The target is a two-component transcriptional regulator of the winged helix family from Campylobacterales, possibly a single domain of it: MDDFKKYTILYIEDDEGVRTINSRFLNRMFNELYEAKDGEEGYELYKKYHPDIILTDIKMPKLDGISLAKKIRQKDTTTKIIISTAFSEKSYLLDAIELNLEKYIIKPLTSRNLLPALSKAVEALEKEKDFKITLGDEFYFDNNTSLFYNKGQVINLTKKELLFLKLLVLNKNRVVSYEEIEQNVWDGEYMSLNSLRTSLGFLRKKIPFNCIKNISNMGYKLNLEK

The starting design is an 89-residue minibinder: MSYDKEELKKDIIAFIEELAASKDASADELVQMIRDVLDKLSDLPPSFLINILKVLTDVATSLYPQFADPFEEFYKEKSARLKRSEAAQ

Modelled complex:
């Protein structure tokens, strides 16, 4: 079953009574629960704690849920946002269509509609962890897109550098042999030791220090221990 | 086809009202209603259609939680087809 206790949630609800009841439920499920009474307070808590999941009303004072989601999505596409609203406020649905939201719920929040939404958000977070391979503090390879990042910015790799890095990442738990490198990076064409060392040298300039170990007479292995 | 954003909003609202009014419909009928709306909007970019699909299936699930599984299955199938169409472009 989903392990909600690994994750944090921000719950934004302007009705104190509703917020108290639902917060009791959410607090038992998650590692940390952050509560906000309006969108402005919610945005400040988002910036401070960067919760994994945000559960917010759409219509609320100061900063509505759509405006909040838009502000977050300017730089952050991964935080899971679940929006709820009354059916009478369905005109807000149109603004939600333009956003990449995890789930949309018509109130009232019940265990029947809330638990599946939270479970889907956690599943998405678990899958995301499997697709991101960290090489250093802020260096990571996204195995789903084959893009390599430092500090959230894409690092340009040549075709050979990308194939080399991807091969090491996909086989992070074992040594990648010289033969495997030749087959996968040189397309089975002849790979001299000099060309291997040159290509590895270029790759090493773009990744964290000591991420690739030479295993003498065997090949290379990704070193993810810090 | 170019879509007026205001016209699209009116169409989606009307559809959601129709969906909510279909209390005696089967899961298959409700899925078909969603499919028909998406087919009418097929000129929109695939990524935008995926967003519409998600909102509509989430609304349907909120209105008819007994049919959550059919709605999720339809979402997974249709979004996968739309993603393939987007990649081919």
């Amino acid at each position: 079953m989903d392990d909600f206790k690994k994750y944090t949630i921000l719950y934004i609800e302007d009705d104190e009574g509703v917020r108290t009841i639902n917060s009791r439920f959410l607090n038992r499920m998650f590692n940390e629960l952050y509560e906000a009474k309006d969108g402005e307070e919610g945005y400040e808590l988002y910036k401070k704690y960067h919760p994994d999941i945000i559960l917010t009303d759409i219509k609320m004072p100061k900063l509505d849920g759509i405006s909040l989601a838009k502000k977050i999505r300017q730089k952050d596409t991964t935080t899971k946002i679940i929006i709820s609203t009354a059916f009478s406020e369905k005109s807000y649905l149109l603004d939600a269509i333009e956003l990449n939201l995890e789930k949309y719920i018509i109130k009232p929040l019940t265990s029947r509609n809330l638990l599946p939404a939270l479970s889907k958000a956690v599943e998405a977070l678990e899958k995301e962890k499997d697709f991101k391979i960290t090489l250093g503090d802020e260096f990571y390879f996204d195995n789903n897109t084959s893009l390599f990042y430092n500090k959230g910015q894409v690092i340009n790799l040549t075709k050979k550098e990308l194939l080399f890095l991807k091969l090491l990442v996909l086989n992070k738990n074992r040594v990648v042999s010289y033969e495997e490198i030749e087959q996968n990076v040189w397309d089975g064409e002849y790979m001299s030791l000099n060309s291997l060392r040159t290509s590895l040298g270029f790759l090493r300039k773009k990744i964290p220090f000591n991420c690739i170990k030479n295993i003498s007479n065997m090949g290379y292995k990704l070193n993810l221990e810090k | 086809m170019s879509y007026d954003k205001e016209e699209l909003k009116k169409d989606i609202i009307a559809f959601i009202e129709e969906l909510a009014a279909s209390k005696d419909a089967s899961a298959d009928e409700l899925v078909q209603m969603i499919r028909d709306v998406l087919d009418k909007l097929s000129d929109l970019p695939p990524s935008f259609l995926i967003n519409i699909l998600k909102v509509l299936t989430d609304v349907a699930t909120s209105l008819y939680p007994q049919f959550a599984d059919p709605f999720e299955e339809f979402y997974k199938e249709k979004s996968a087809r739309l993603k393939r169409s987007e990649a081919a472009q």

The site on the target includes a helical stretch with hydrophobic Leu93, Leu94 and Ile97 between charged Lys90 and Glu98. Nearby are loop residues Phe87, Leu101 and Glu102, a strand carrying Lys103, Tyr104 and Ile106, and helical Lys120. The binder meets this surface mainly through helices 1 and 3. All residues named here with numbers of 87 or above are the target's, and the rest are the binder's.

Every structure and effect on binding described here is computed, not measured. Each candidate is built on and compared with the reference, the best design so far, which at first is the starting design.

## Candidate 1

Binder Ile12 rests against target Leu94, and Ile52 against Ile97. Can you tell whether I12V + I52V improves predicted affinity?

Result: No, predicted affinity is about steady, and the reference stays. Val12 still meets Leu94, Val52 only grazes Ile97, and Lys9 gains contact with Ser91. Valine probably keeps enough hydrophobic character to serve at both positions.

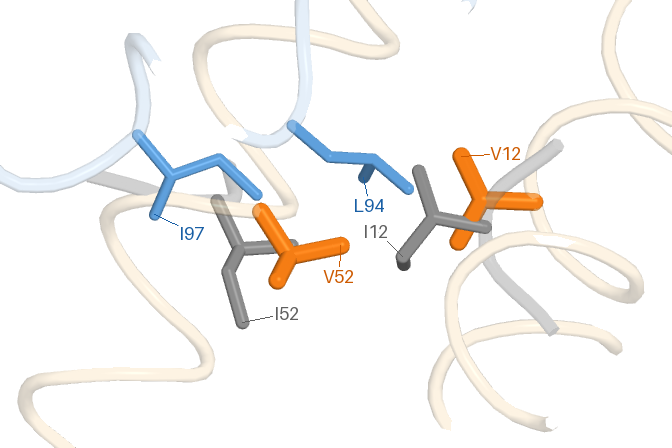
I12V + I52V beside target Leu94 and Ile97, with old side chains gray, new ones orange and target residues blue. Only one of the repeated predictions is pictured each time, with dashes for its possible hydrogen bonds; only those that persist from model to model count as bonds in the text.

## Candidate 2

In helix 1, Ile12 touches target Leu94, while Glu17 forms a salt bridge with Lys90. Is I12M + E17R tolerated without loss of predicted affinity?

Result: No, predicted affinity is lost, and the binder cannot be placed reliably. A likely cause is that arginine puts a positive charge beside Lys90, turning attraction into repulsion, although this pair alone cannot exclude an effect of methionine.

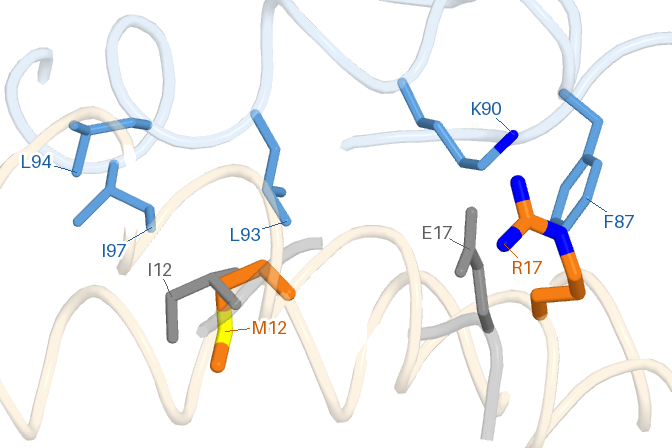
I12M + E17R with target Phe87, Lys90 and Leu94.

## Candidate 3

Val59 and Ser62 of helix 3 both touch target Ile106, and the serine also hydrogen bonds to its backbone. How does V59L + S62F alter the modelled interaction?

Result: The modelled interaction is diminished, with no dependable bound arrangement. Both replacements add bulk, and phenylalanine lacks the serine hydroxyl. Crowding against the target strand is a plausible explanation.

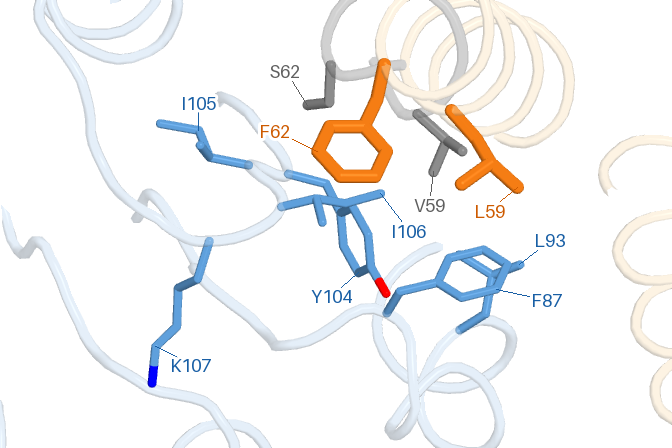
V59L + S62F with target Phe87, Tyr104 and Ile106.

## Candidate 4

Ile12 contacts target Leu94, and Glu72 in helix 4 pairs with Lys120. Would you expect I12M + E72R to improve affinity?

Result: No, computed affinity is essentially unchanged, so neither replacement is kept. Met12 meets Leu93, and Arg72 has no stable partner. Lys5 and Leu8 reach Leu94, and Lys9 trades its Asp95 salt bridge for a hydrogen bond to the Ser91 backbone. Lys54 loses its bond to the Glu102 backbone, and Pro65 leaves Arg112. Since Met12 is tolerated here, Arg17 becomes the likelier problem in candidate 2.

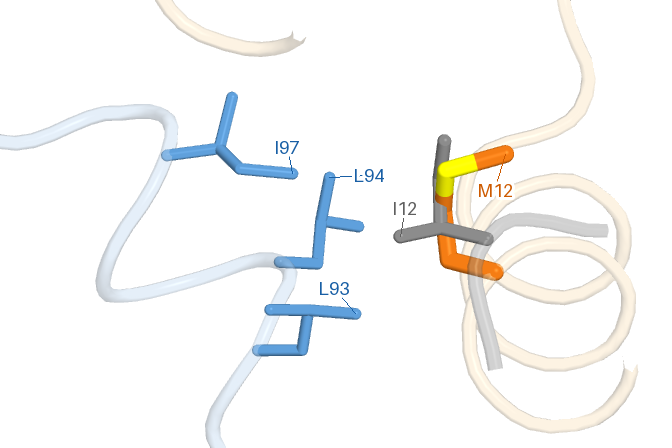
I12M with target Leu93, Leu94 and Ile97.

## Candidate 5

Ile52 lies against target Ile97, and Ser62 bonds to the Ile106 backbone. Is I52N + S62I tolerated without loss of predicted affinity?

Result: No, predicted affinity falls sharply, and the binder's placement is uncertain. Asparagine brings a polar amide to a hydrophobic contact, while isoleucine puts a branched side chain close to the strand. Either or both could be responsible.

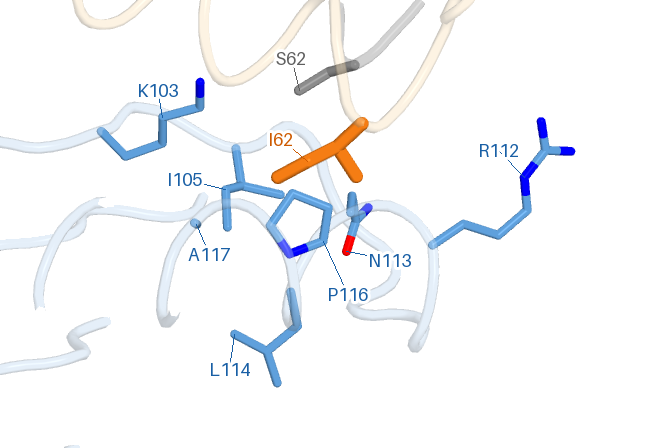
S62I, overlaid on the reference pose, with target Lys103, Ile105 and Arg112.

## Candidate 6

Lys5 only brushes target Glu98, whereas Phe48 sits against Ile97 and Glu98. What does K5R + F48K do to the modelled interaction?

Result: The modelled interaction weakens, and no trustworthy complex emerges. Exchanging lysine for arginine at a marginal contact is conservative, so suspicion falls on position 48, where a charged chain replaces an aromatic ring covering Ile97.

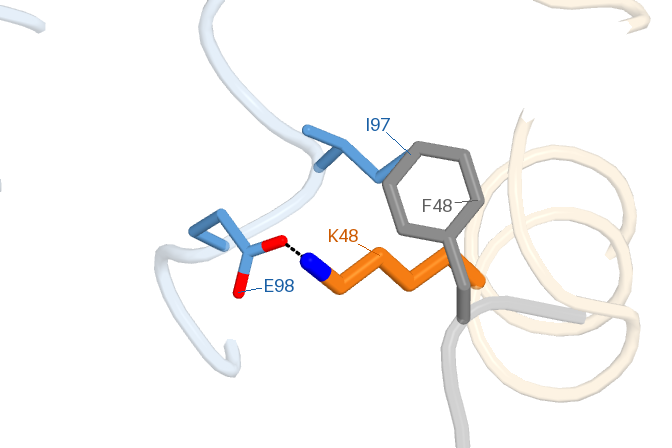
F48K with target Ile97 and Glu98.

## Candidate 7

Ala20 touches target Phe87, and Ser62 lies against Ile106, bonded to its backbone. Does A20F + S62I improve predicted affinity?

Result: No, predicted affinity drops, without a well-defined binding mode. All three candidates that enlarge position 62 have now fared worse, which suggests little room there. Each carries a second replacement, however, and Phe20 might itself crowd Phe87.

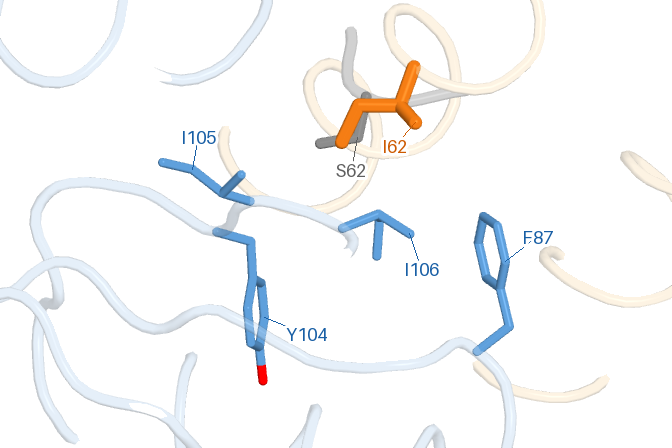
S62I with target Phe87, Tyr104, Ile105 and Ile106.

## Candidate 8

Ile16 contacts target Phe87 and Lys90, and neighbouring Glu17 forms a salt bridge with that lysine. Is I16A + E17D tolerated without loss of predicted affinity?

Result: Yes, and predicted affinity even improves greatly. Both replacements enter the reference. Ala16 touches only Phe87, while Asp17 keeps the packing and salt bridge with Lys90. Elsewhere, Tyr3 hydrogen bonds to Glu98, Leu8 meets Leu94 and Lys9 meets Ser91. The Lys9 bridge to Asp95, the Ile12 contact with Leu94 and the Lys54 bond to Glu102 disappear.

Two shorter side chains may let helix 1 settle more comfortably while preserving the charge pair, but their separate contributions are unknown.

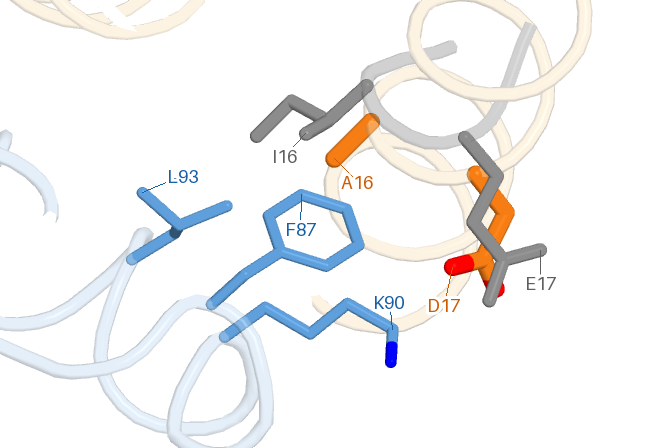
I16A + E17D with target Phe87, Lys90 and Leu93.

## Candidate 9

In the new reference, Ile52 still meets target Ile97, and Ser62 still bonds to the Ile106 backbone. How does I52Y + S62G change the modelled interaction?

Result: The modelled interaction is enhanced, and both replacements are carried forward. Tyr52 rests on Ile97, while Gly62 gives up the hydrogen bond and scarcely reaches Ile106. Ile12 regains Leu94, Phe48 exchanges Glu98 for Leu94, and Val59 gains Phe87.

A broader ring at one end of the contact and less bulk at the other may improve hydrophobic packing enough to outweigh the lost bond. Neither replacement can be credited alone.

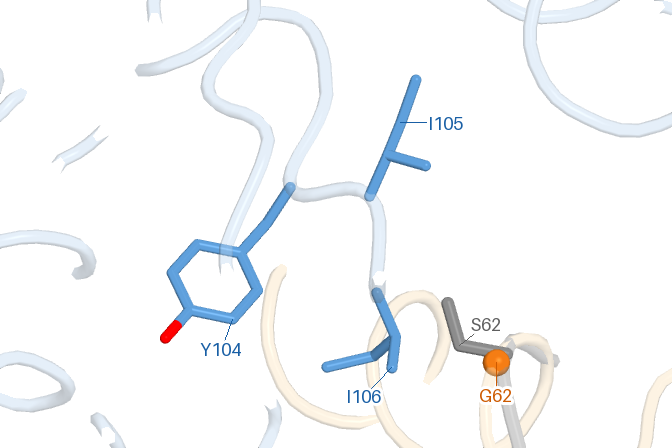
S62G with target Tyr104, Ile105 and Ile106.

## Candidate 10

Ile13 lies against target Lys90 and Ser91, and Tyr52 covers Ile97. Can you tell whether I13Y + Y52N improves predicted affinity?

Result: No, predicted affinity drops steeply, and the complex is poorly defined. Asn52 again accompanies a large loss, consistent with Ile97 needing a partner with hydrophobic surface. The larger ring at position 13 may also interfere.

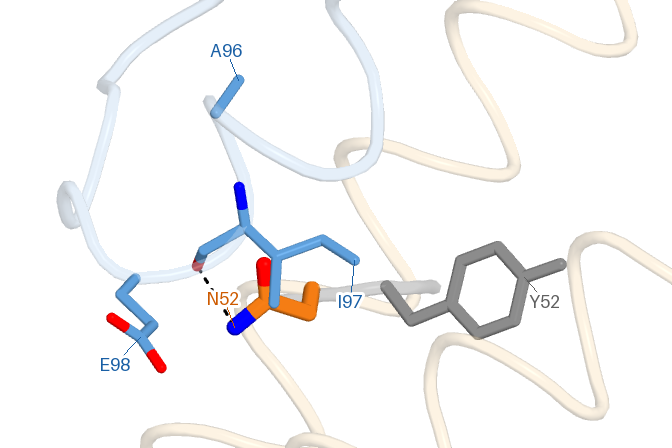
Y52N with target Ala96, Ile97 and Glu98.

## Candidate 11

Asp58 touches target Lys103 and Tyr104, forming a salt bridge with the first and a hydrogen bond to the backbone of the second. Glu72 pairs with Lys120. Is D58K + E72D tolerated without loss of computed affinity?

Result: No, much of the computed affinity is lost, and no reliable placement is found. Lysine at 58 would face a like charge and could not accept a backbone hydrogen bond. It is the likelier cause, since position 72 tolerates even arginine in candidate 4.

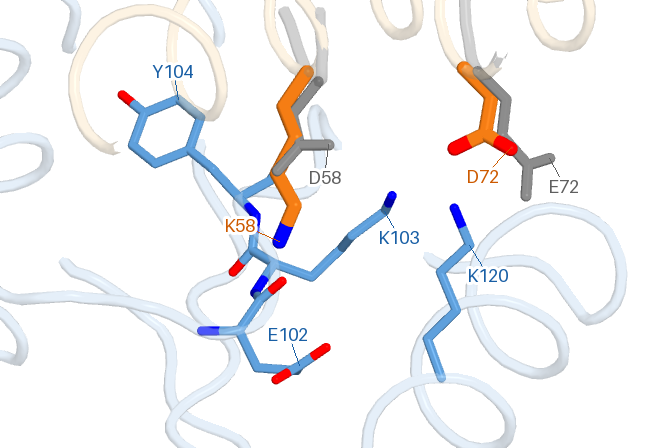
D58K + E72D, overlaid on the reference pose, with target Glu102, Lys103, Tyr104 and Lys120.

## Candidate 12

Asn51 touches target Ile97 and hydrogen bonds to its backbone, while Glu72 bridges to Lys120. How does N51S + E72Q alter the modelled interaction?

Result: It leaves the modelled interaction about the same, and the reference stands. Ser51 keeps contact with Ile97 without the hydrogen bond, and Gln72 hardly reaches Lys120. Neither polar link appears essential, perhaps because water can satisfy these groups instead.

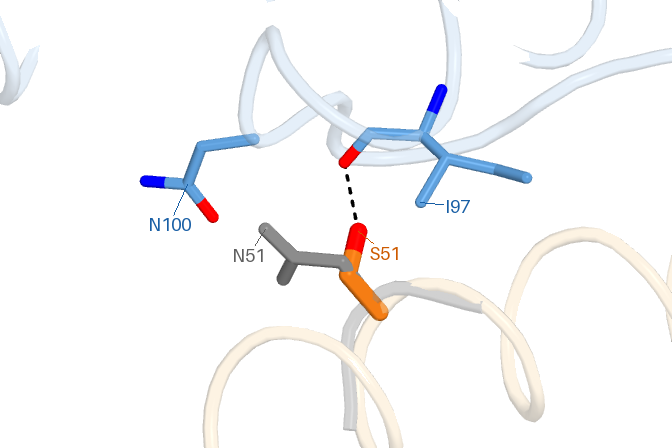
N51S with target Ile97 and Asn100.

## Candidate 13

Asn51 bonds to the backbone of target Ile97. Lys54 now bonds to that of Leu101 and leans on Glu102. Would you expect N51K + K54R to improve affinity?

Result: No, predicted affinity drops greatly. Lys51 still touches Ile97, but both backbone bonds vanish, and Arg54 sits against positively charged Lys103. Phe48 leaves Leu94, while Glu72 gains a salt bridge with Lys103. Repulsion and the lost contacts probably outweigh that gain.

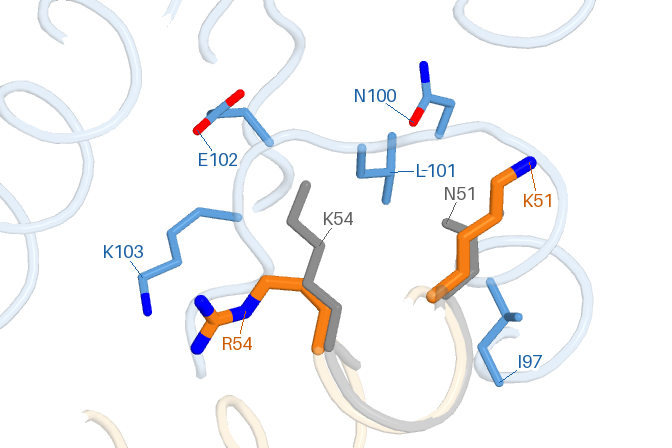
N51K + K54R with target Ile97, Leu101, Glu102 and Lys103.

## Candidate 14

Ile13 meets target Lys90 and Ser91, and Asn51 sits against Ile97, bonded to its backbone. Is I13V + N51Y tolerated without loss of predicted affinity?

Result: No, the predicted loss is large, and the bound geometry is uncertain. Position 51 accepts serine but fares badly in pairs containing lysine or tyrosine, suggesting a size limit. Shortening Ile13 may cost packing too.

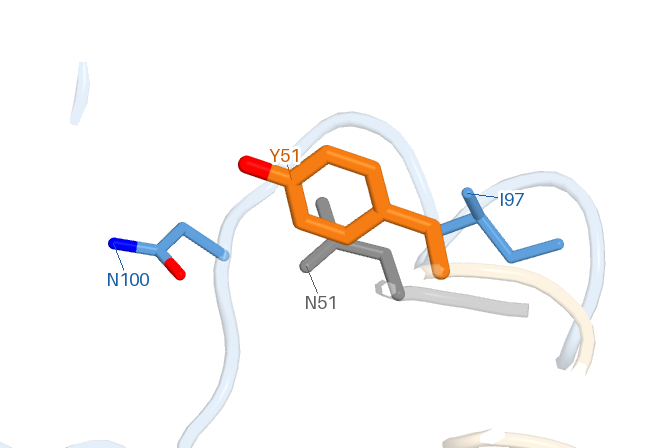
N51Y with target Ile97 and Asn100.

## Candidate 15

Along helix 1, Leu8 touches target Leu94 and Ala16 touches Phe87. What does L8Y + A16E do to the modelled interaction?

Result: The modelled interaction is greatly diminished, with no convincing docked position. Glutamate adds length and charge beside an aromatic ring, which is probably unfavorable even with Lys90 nearby. Tyr8 could also disturb the fit at Leu94.

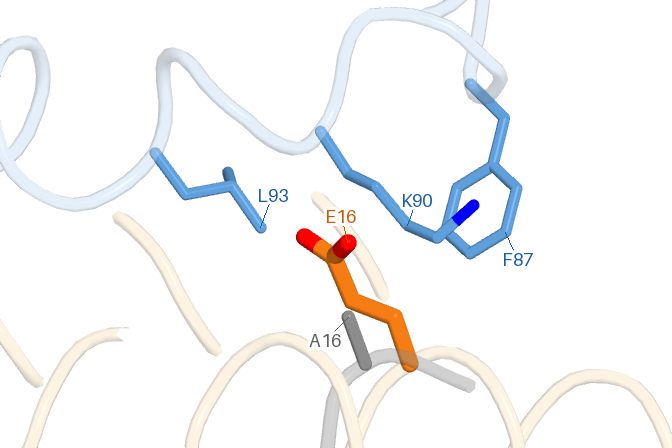
A16E, overlaid on the reference pose, with target Phe87, Lys90 and Leu93.

## Candidate 16

Lys54 bonds to the backbone of target Leu101 and touches Glu102, while Val55 rests on Ile97. Does K54M + V55N improve predicted affinity?

Result: No, predicted affinity falls a long way, and the new contacts cannot be assigned with confidence. Methionine cannot donate lysine's hydrogen bond, and asparagine makes another neighbour of Ile97 polar. Both may contribute.

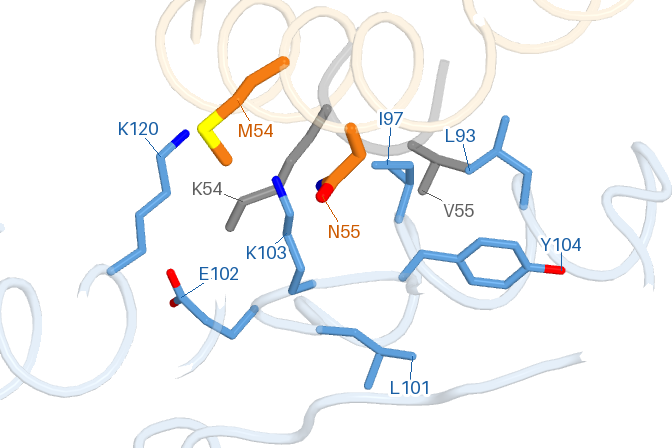
K54M + V55N with target Ile97, Leu101 and Glu102.

## Candidate 17

Lys9 lies along target Leu94, and Leu63 meets Phe87. Is K9V + L63F tolerated without loss of computed affinity?

Result: No, computed affinity is much lower, and the binder has no clear position. Valine may lack the reach of lysine's long hydrocarbon chain, and phenylalanine may crowd Phe87. Hydrophobic replacements still need a suitable shape.

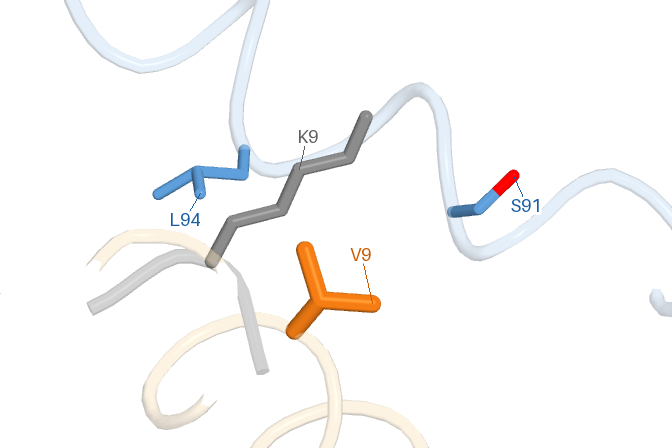
K9V with target Ser91 and Leu94.

## Candidate 18

Ala16 contacts target Phe87, while Lys54 touches Glu102 and bonds to the Leu101 backbone. How does A16L + K54M alter the modelled interaction?

Result: The modelled interaction is strongly diminished. Leu16 reaches Phe87 and Lys90, as the original isoleucine does, and Met54 touches Leu101 and Glu102 without a hydrogen bond. Ile12 loses Ile97, Asp17 loses its packing against Lys90, and Glu72 loses its bridge to Lys120. Bulk at 16 may displace helix 1, though the missing bond at 54 could matter as much.

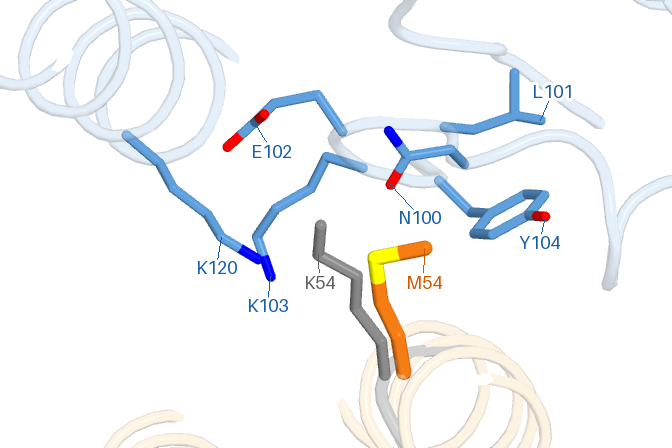
K54M with target Leu101, Glu102 and Lys103.

## The design and its site

The best design overall is candidate 9, which carries I16A + E17D + I52Y + S62G. It has a confidently modelled interface and is predicted to bind far better than the start.

Its sequence is: MSYDKEELKKDIIAFADELAASKDASADELVQMIRDVLDKLSDLPPSFLINYLKVLTDVATGLYPQFADPFEEFYKEKSARLKRSEAAQ

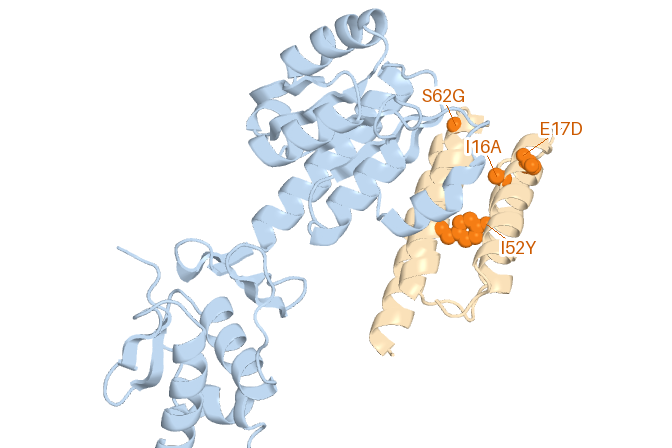
The whole final complex, with the target pale blue, the binder pale orange and side chains that differ from the start as orange spheres.

Because the replacements come in pairs, preferences at single positions are inferences. The predictions favor hydrophobic cover for target Leu93, Leu94 and Ile97, supplied by binder Leu8, Ile12, Phe48, Tyr52, Val55 and the chain of Lys9. Around target Phe87, they favor small Ala16 and Ala20 with aliphatic Val59 and Leu63. Compact residues also suit positions 51 and 62: asparagine or serine at the first, and glycine at the second.

The favored polar contacts are binder Asp17 with target Lys90, Asp58 with Lys103 and the Tyr104 backbone, and Lys54 with the Leu101 backbone. The salt bridge from Glu72 appears dispensable. The predictions argue against positive charge at 17 or 58, lysine at 48, asparagine at 52 or 55, arginine or methionine at 54, and added bulk at 16, 51 or 62.